Substitutions in a nanobody directed at a bacterial translation initiation factor

Target, a bacterial translation initiation factor: MAKLRIEKAGRGGKTVTVVDGLPRNEVFLRELLQELKRACGCGGAVRETAIELQGDLRDRVRDHLTGKGHAVKG

Starting nanobody (both chains numbered sequentially): QVQLQESGGGLVQAGGSLRLSCAASGRTSSNLIMAWFRQTPGKEREFVAAITMDVGFALYADSVKGRLTISRGNAKNTVSLQMNVLKPDDTAVYYCAADLGNSYTPTWYWGQGTQVTVSS

Here is the predicted structure of the unmutated complex.
Amino acid sequence: MAKLRIEKAGRGGKTVTVVDGLPRNEVFLRELLQELKRACGCGGAVRETAIELQGDLRDRVRDHLTGKGHAVKG
Amino acid sequence: QVQLQESGGGLVQAGGSLRLSCAASGRTSSNLIMAWFRQTPGKEREFVAAITMDVGFALYADSVKGRLTISRGNAKNTVSLQMNVLKPDDTAVYYCAADLGNSYTPTWYWGQGTQVTVSS
């Protein structure tokens, strides 16, 4: 189950959307990151076992993942 | 230890279709990820598609979106790759892979590969 939340990143306090609860696999996470960046028009990175996207993108991420049949919290 | 057995490769004309299958046996995990990669001589293995075995969430490389479909098979720990509208550039050895999903750096178990050849 994907889990969404907002965090402040770094000293600048910029808003990021954190996507957690994902499979623990670097290849899978990098491919999903590229898909989400295209769907949301944003920057991002893989951080350990989560994806971090620049901005408050919870609604866009939720819509994209649920549209593919994936369960989402947040 | 995970053992993987691919099948379904062969020779097909451009525009044609093939269906690859892969069965994993041995160790399993509730976090099992199965995937297809492909490789042409002189190049690194290229990611093609992956699927989570618990819920069926699939991802695809951009080069194959809309033409290739990964799905879970009827048998436990079995996946297939439906390959449609094949092009000569799809010619490669296709490898099934499995990862137990327990660490960030994957430990892929690999099949021996199956040749797909697309002629014009």

All structures and outcomes here reflect how a computer model judged the interface, and none came from an experiment.

1. The first variant combined D99→H and S103→L in CDR3. D99 had hydrogen-bonded to target N25, while S103 only grazed R24 and N25. It was predicted to bind far worse than the starting design, which remained the reference. No reliable complex emerged; losing the aspartate's hydrogen bond may have contributed.

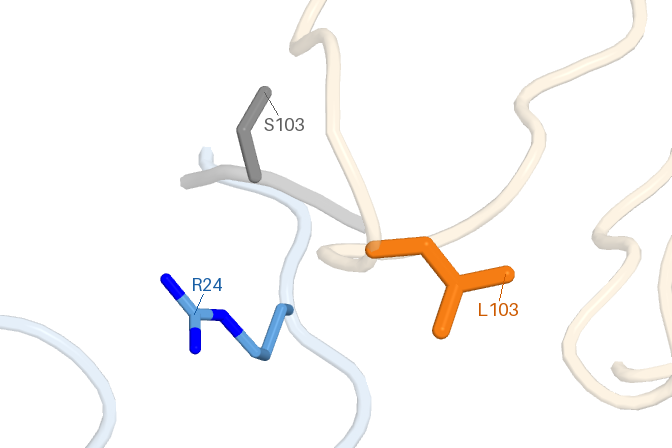
S103→L near target R24, overlaid on the earlier pose, with the old side chain gray, the new one orange and target residues blue. These views use one predicted model apiece and draw its polar contacts as dashes; the text follows the consensus of the predictions, so the two can differ.

2. I33→S, A50→W, A58→D and N102→S spanned all three CDRs. I33 had touched target N25, A50 had met F28, the A58 backbone had hydrogen-bonded to K68, and N102 had brushed R24. By the score, this variant was far inferior. Its placement was uncertain, and no single substitution could be blamed.

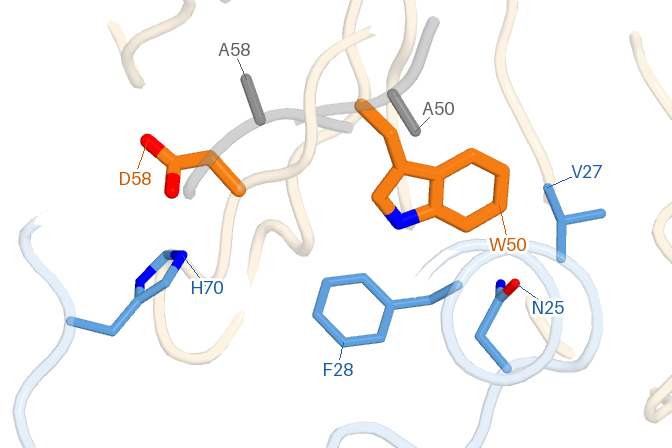
A50→W and A58→D with target N25, V27, F28 and H70.

3. A50→L enlarged the CDR2 residue resting against target F28. The variant was predicted to bind more tightly and became the reference. Leucine reached target V27 as well as F28, probably burying more of this helix's nonpolar surface.

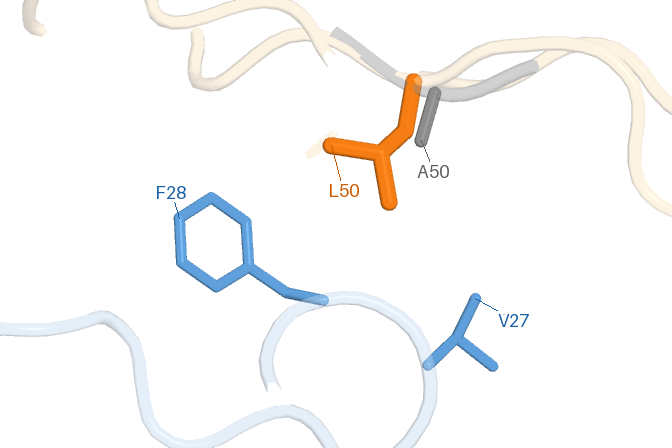
A50→L beside target V27 and F28.

4. I33→M in CDR1 accompanied L50→G, G56→I and F57→A in CDR2. I33 had contacted target N25, L50 had covered V27 and F28, G56 had no consistent partner, and F57 had nestled among F28, L32, L65 and H70. Predicted binding was much weaker. No dependable pose was found, plausibly because two hydrophobic side chains had been stripped away.

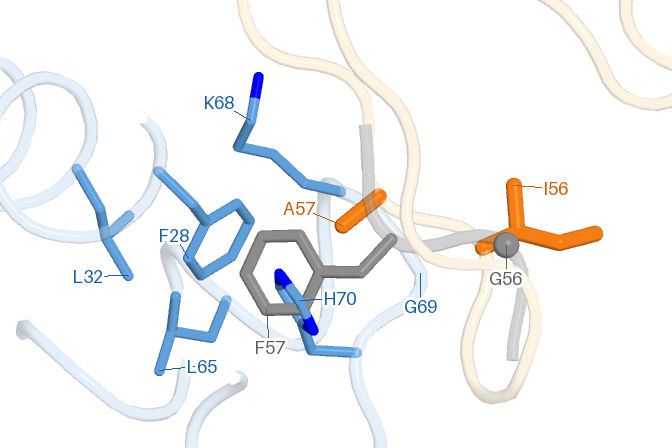
F57→A and G56→I near target F28, L32, L65 and H70.

5. I33→L moved the branch point of the CDR1 side chain touching target N25. The score was essentially unchanged, and the reference was retained. Leucine additionally reached target P23 and F28, but these contacts brought no evident benefit.

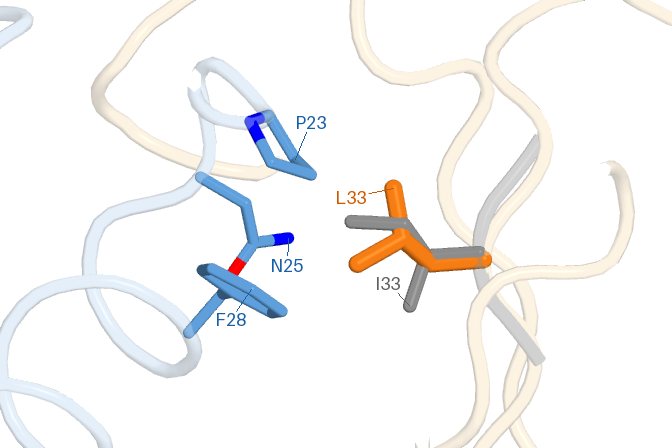
I33→L with target P23, N25 and F28.

6. L50→F was paired with Y104→G in CDR3. L50 had lain against target V27 and F28; Y104 had contacted E26 and L29 and formed a backbone-to-backbone hydrogen bond with E26. The pair was predicted to bind far worse. G104 merely skimmed target R24. F50 kept leucine's partners, but binder F47 and W108 lost V27, suggesting that the ring displaced its neighbors.

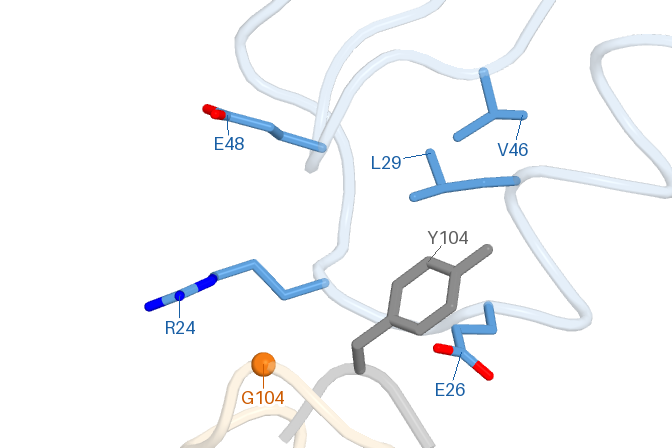
Y104→G near target R24, E26, L29 and V46.

7. I33→T and F57→R introduced polar groups where isoleucine had met target N25 and phenylalanine had met F28, L32, L65 and H70. This variant was greatly inferior by the score and could not be placed reliably. A charged arginine probably suited that largely hydrophobic patch poorly, although its effect was not isolated.

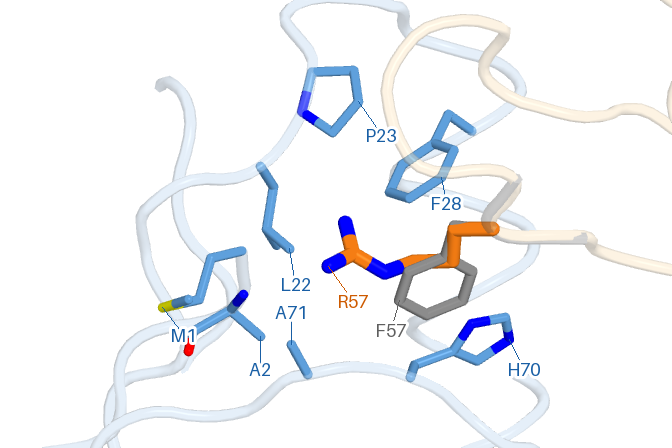
F57→R overlaid on the earlier pose, near target L22, P23, F28 and H70.

8. I33→L, beside target N25, was combined with L59→V, which shortened a CDR2 residue touching target F28, E31 and L32. Tighter binding was predicted, and both substitutions entered the reference. Each position kept its partners, while binder T52 gained target P23 and binder P106 lost N25. Since I33→L alone had been neutral, valine probably made the difference, perhaps by seating more closely against the helix.

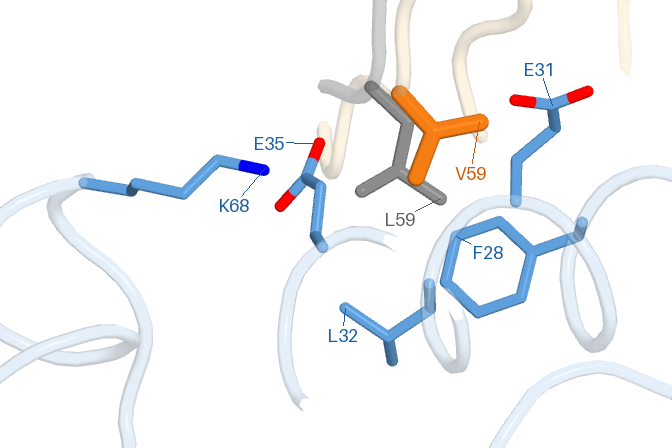
L59→V facing target F28, E31 and L32.

9. The next variant carried L33→N, L50→M, S103→Y and Y104→F. L33 had touched target N25, L50 had covered V27 and F28, S103 had grazed R24 and N25, and Y104 had engaged E26, L29 and V46. It was predicted to bind more weakly. M50 added target N25 and F104 kept the backbone bond to E26, but N33 scarcely reached N25, Y103 found no lasting partner, and binder F57 lost target L32. These losses may have outweighed new hydrogen bonds elsewhere.

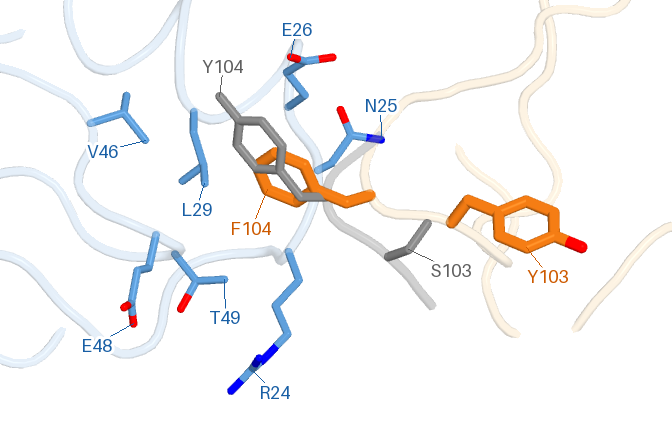
Y104→F and S103→Y near target R24, N25, E26 and L29.

10. L50→W and T52→I enlarged two CDR2 residues, the first touching target V27 and F28, the second P23 and F28. The score placed this variant far below the reference. I52 kept the same partners and W50 added target N25 and E31, yet binder F47 and W108 again lost V27. As with F50, crowding by the ring was a plausible cause.

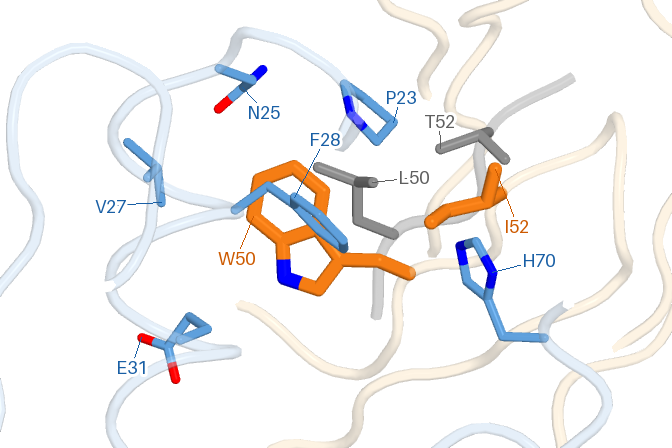
L50→W and T52→I with target P23, V27, F28 and E31.

11. L50→Y and the CDR3 substitution W108→F altered two residues bordering target V27, with L50 also touching F28. Much worse binding was predicted, and no credible pose was obtained. This fitted a poor tolerance for aromatics at position 50, though the smaller ring at 108 may also have mattered.

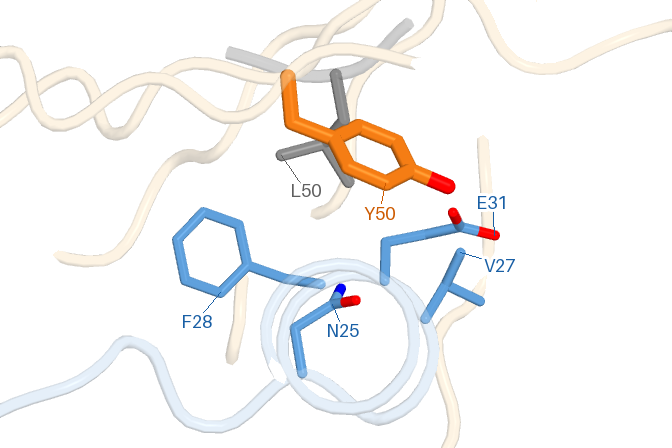
L50→Y near target N25, V27, F28 and E31.

12. A58→E and V59→M lengthened adjacent CDR2 residues. The A58 backbone had bonded to target K68, and V59 had contacted F28, E31 and L32. The variant proved far inferior by the score. E58 kept the backbone bond but formed no salt bridge. M59 extended to target E35 while binder L50 lost V27, so the longer side chains may have shifted the loop.

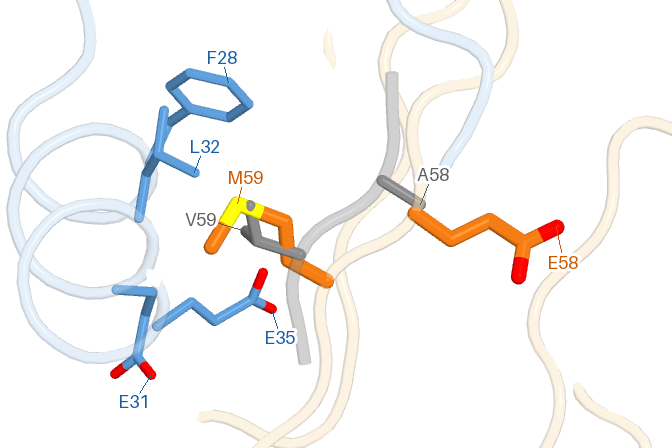
V59→M and A58→E with target F28, E31, L32 and E35.

13. L50→W joined D99→S, S103→N and Y104→L. The original residues had contacted, respectively, target V27 and F28; N25; marginally R24 and N25; and E26, L29 and V46. Binding was predicted to be far weaker, with no trustworthy placement. Bulk at position 50 and disrupted CDR3 contacts were both possible causes.

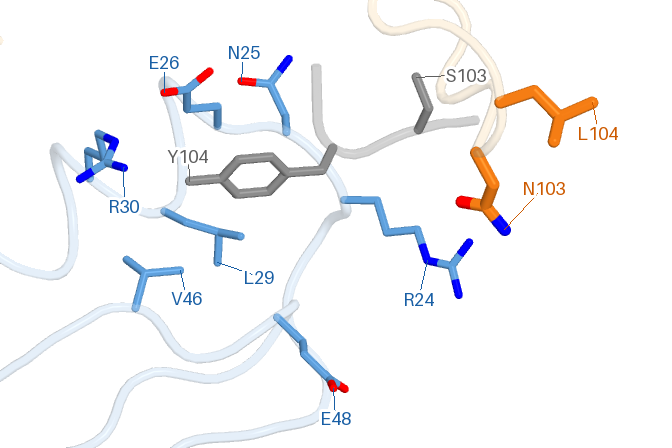
Y104→L and S103→N overlaid on the earlier pose, near target R24, E26, L29 and V46.

14. S103→E placed a negative charge where serine had lightly touched target R24 and N25. This variant was predicted to bind worse. Glutamate only brushed R24, forming no salt bridge. Binder Y104 exchanged target V46 for N25, but the contacts offered no clear explanation.

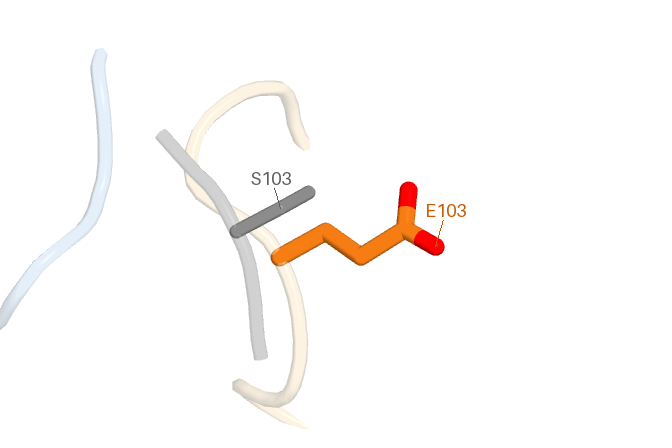
S103→E, with no target residue close enough to be shown.

15. Y104→N removed the ring that had lain against target E26, L29 and V46. The result was inferior by the score. Asparagine preserved the backbone bond to E26 but none of the packing, suggesting that the ring was useful in this loop arrangement.

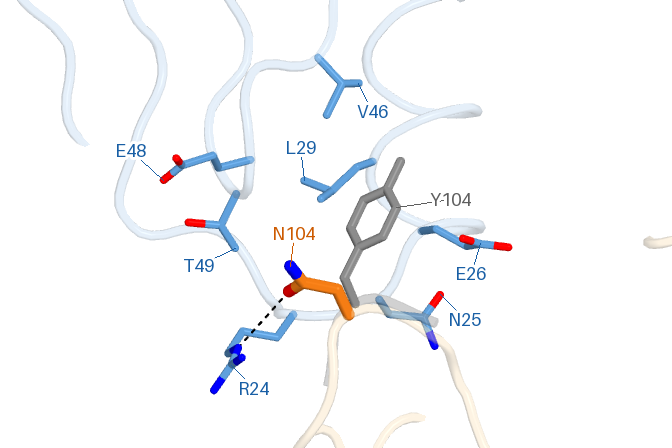
Y104→N near target E26, L29 and V46.

16. V59→T and G101→S each introduced a hydroxyl. V59 had contacted target F28, E31 and L32, and G101 in CDR3 had skimmed R24. Weaker binding was predicted. T59 hydrogen-bonded to target E35 but lost L32, while S101 had no stable partner. The polar contact may have been a poor exchange for hydrophobic burial.

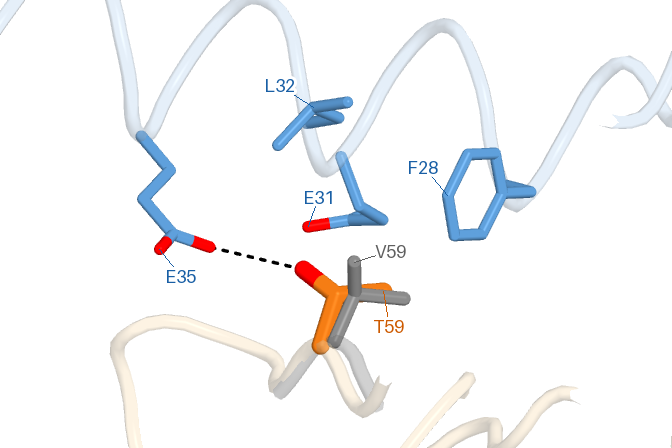
V59→T with target F28, E31, L32 and E35.

17. L50→A, A58→D, G101→Q and S103→E were made together. L50 had covered target V27 and F28, the A58 backbone had bonded to K68, and G101 and S103 had both grazed R24. The variant was superior by the score and became the reference. A50 hardly touched target F28, but binder L33 now reached it. D58 kept the backbone bond, adding a salt bridge to target K68 and a hydrogen bond to H70. In CDR3, Q101 lay against target P23 and R24 and bonded to the R24 backbone, while the backbones of E103 and Y104 also bonded to R24. Y104 left target E26 and L29. The new polar contacts probably outweighed the lost packing, but no substitution could be credited individually. Context evidently mattered, since S103→E alone had fared worse and A58→D had appeared in the much poorer variant 2.

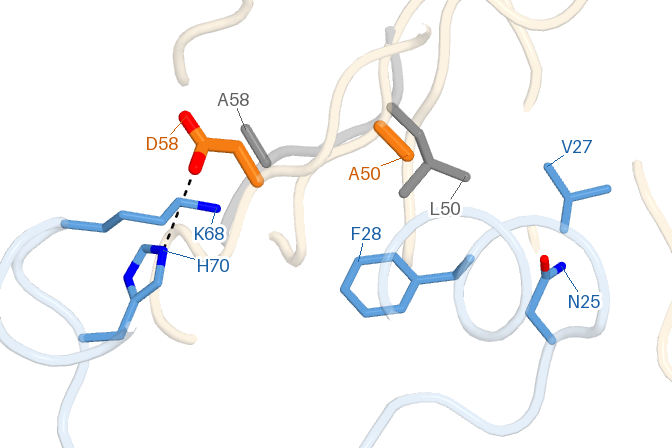
A58→D and L50→A with target V27, F28, K68 and H70.

18. A50→F, T52→I, G56→T and F57→N all lay in CDR2. A50 had brushed target F28, T52 had contacted P23 and F28, G56 had skimmed H70, and F57 had adjoined F28, L32, L65 and H70. The variant was predicted to bind far more weakly and lacked a reliable pose. An aromatic at 50 and removal of the ring at 57, both seen in earlier poor variants, were likely contributors.

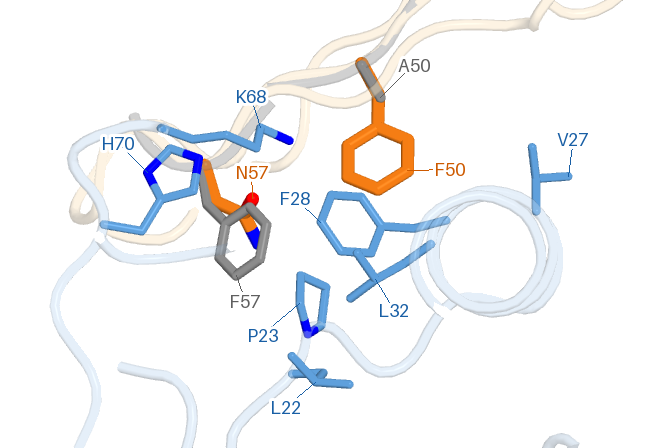
F57→N and A50→F overlaid on the earlier pose, near target P23, F28, L32 and H70.

Variant 17 was the best overall, with a confidently modelled interface and much better predicted binding than the start. It carried I33→L, A58→D, L59→V, G101→Q and S103→E, with alanine restored at position 50.

Final nanobody: QVQLQESGGGLVQAGGSLRLSCAASGRTSSNLLMAWFRQTPGKEREFVAAITMDVGFDVYADSVKGRLTISRGNAKNTVSLQMNVLKPDDTAVYYCAADLQNEYTPTWYWGQGTQVTVSS

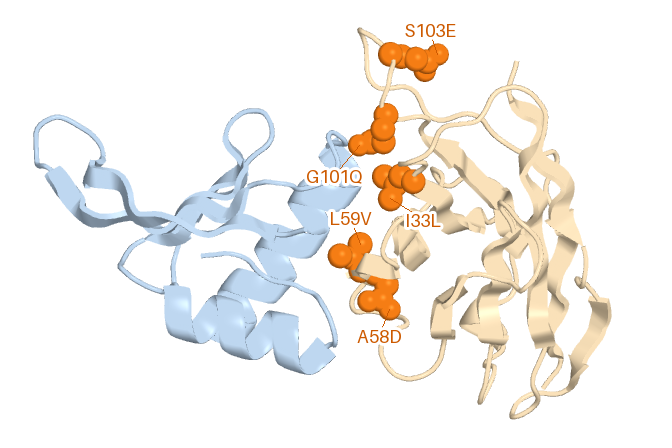
The final complex, with the target pale blue, the binder pale orange and side chains differing from the start as orange spheres.

Overall, the predictions favored hydrophobic coverage of the target helix bearing V27, F28 and L32, using phenylalanine at binder positions 47 and 57, compact valine at 59, leucine or isoleucine at 33, and alanine or leucine at 50. Around this core they favored acidic residues facing the target's basic side chains, with binder D58 at K68 and D62 at R38. The target's P23–N25 loop was best met by hydrogen bonds from binder D99, Q101 and the CDR3 backbone, the last two arising only in a combined change. The predictions argued against losing the Y104 ring while it lay against target E26 and L29, and against adding E103 alone. Aromatics at 50, methionine or threonine at 59, and replacement of F57 or D99 also appeared best avoided, although each was tested only alongside other substitutions.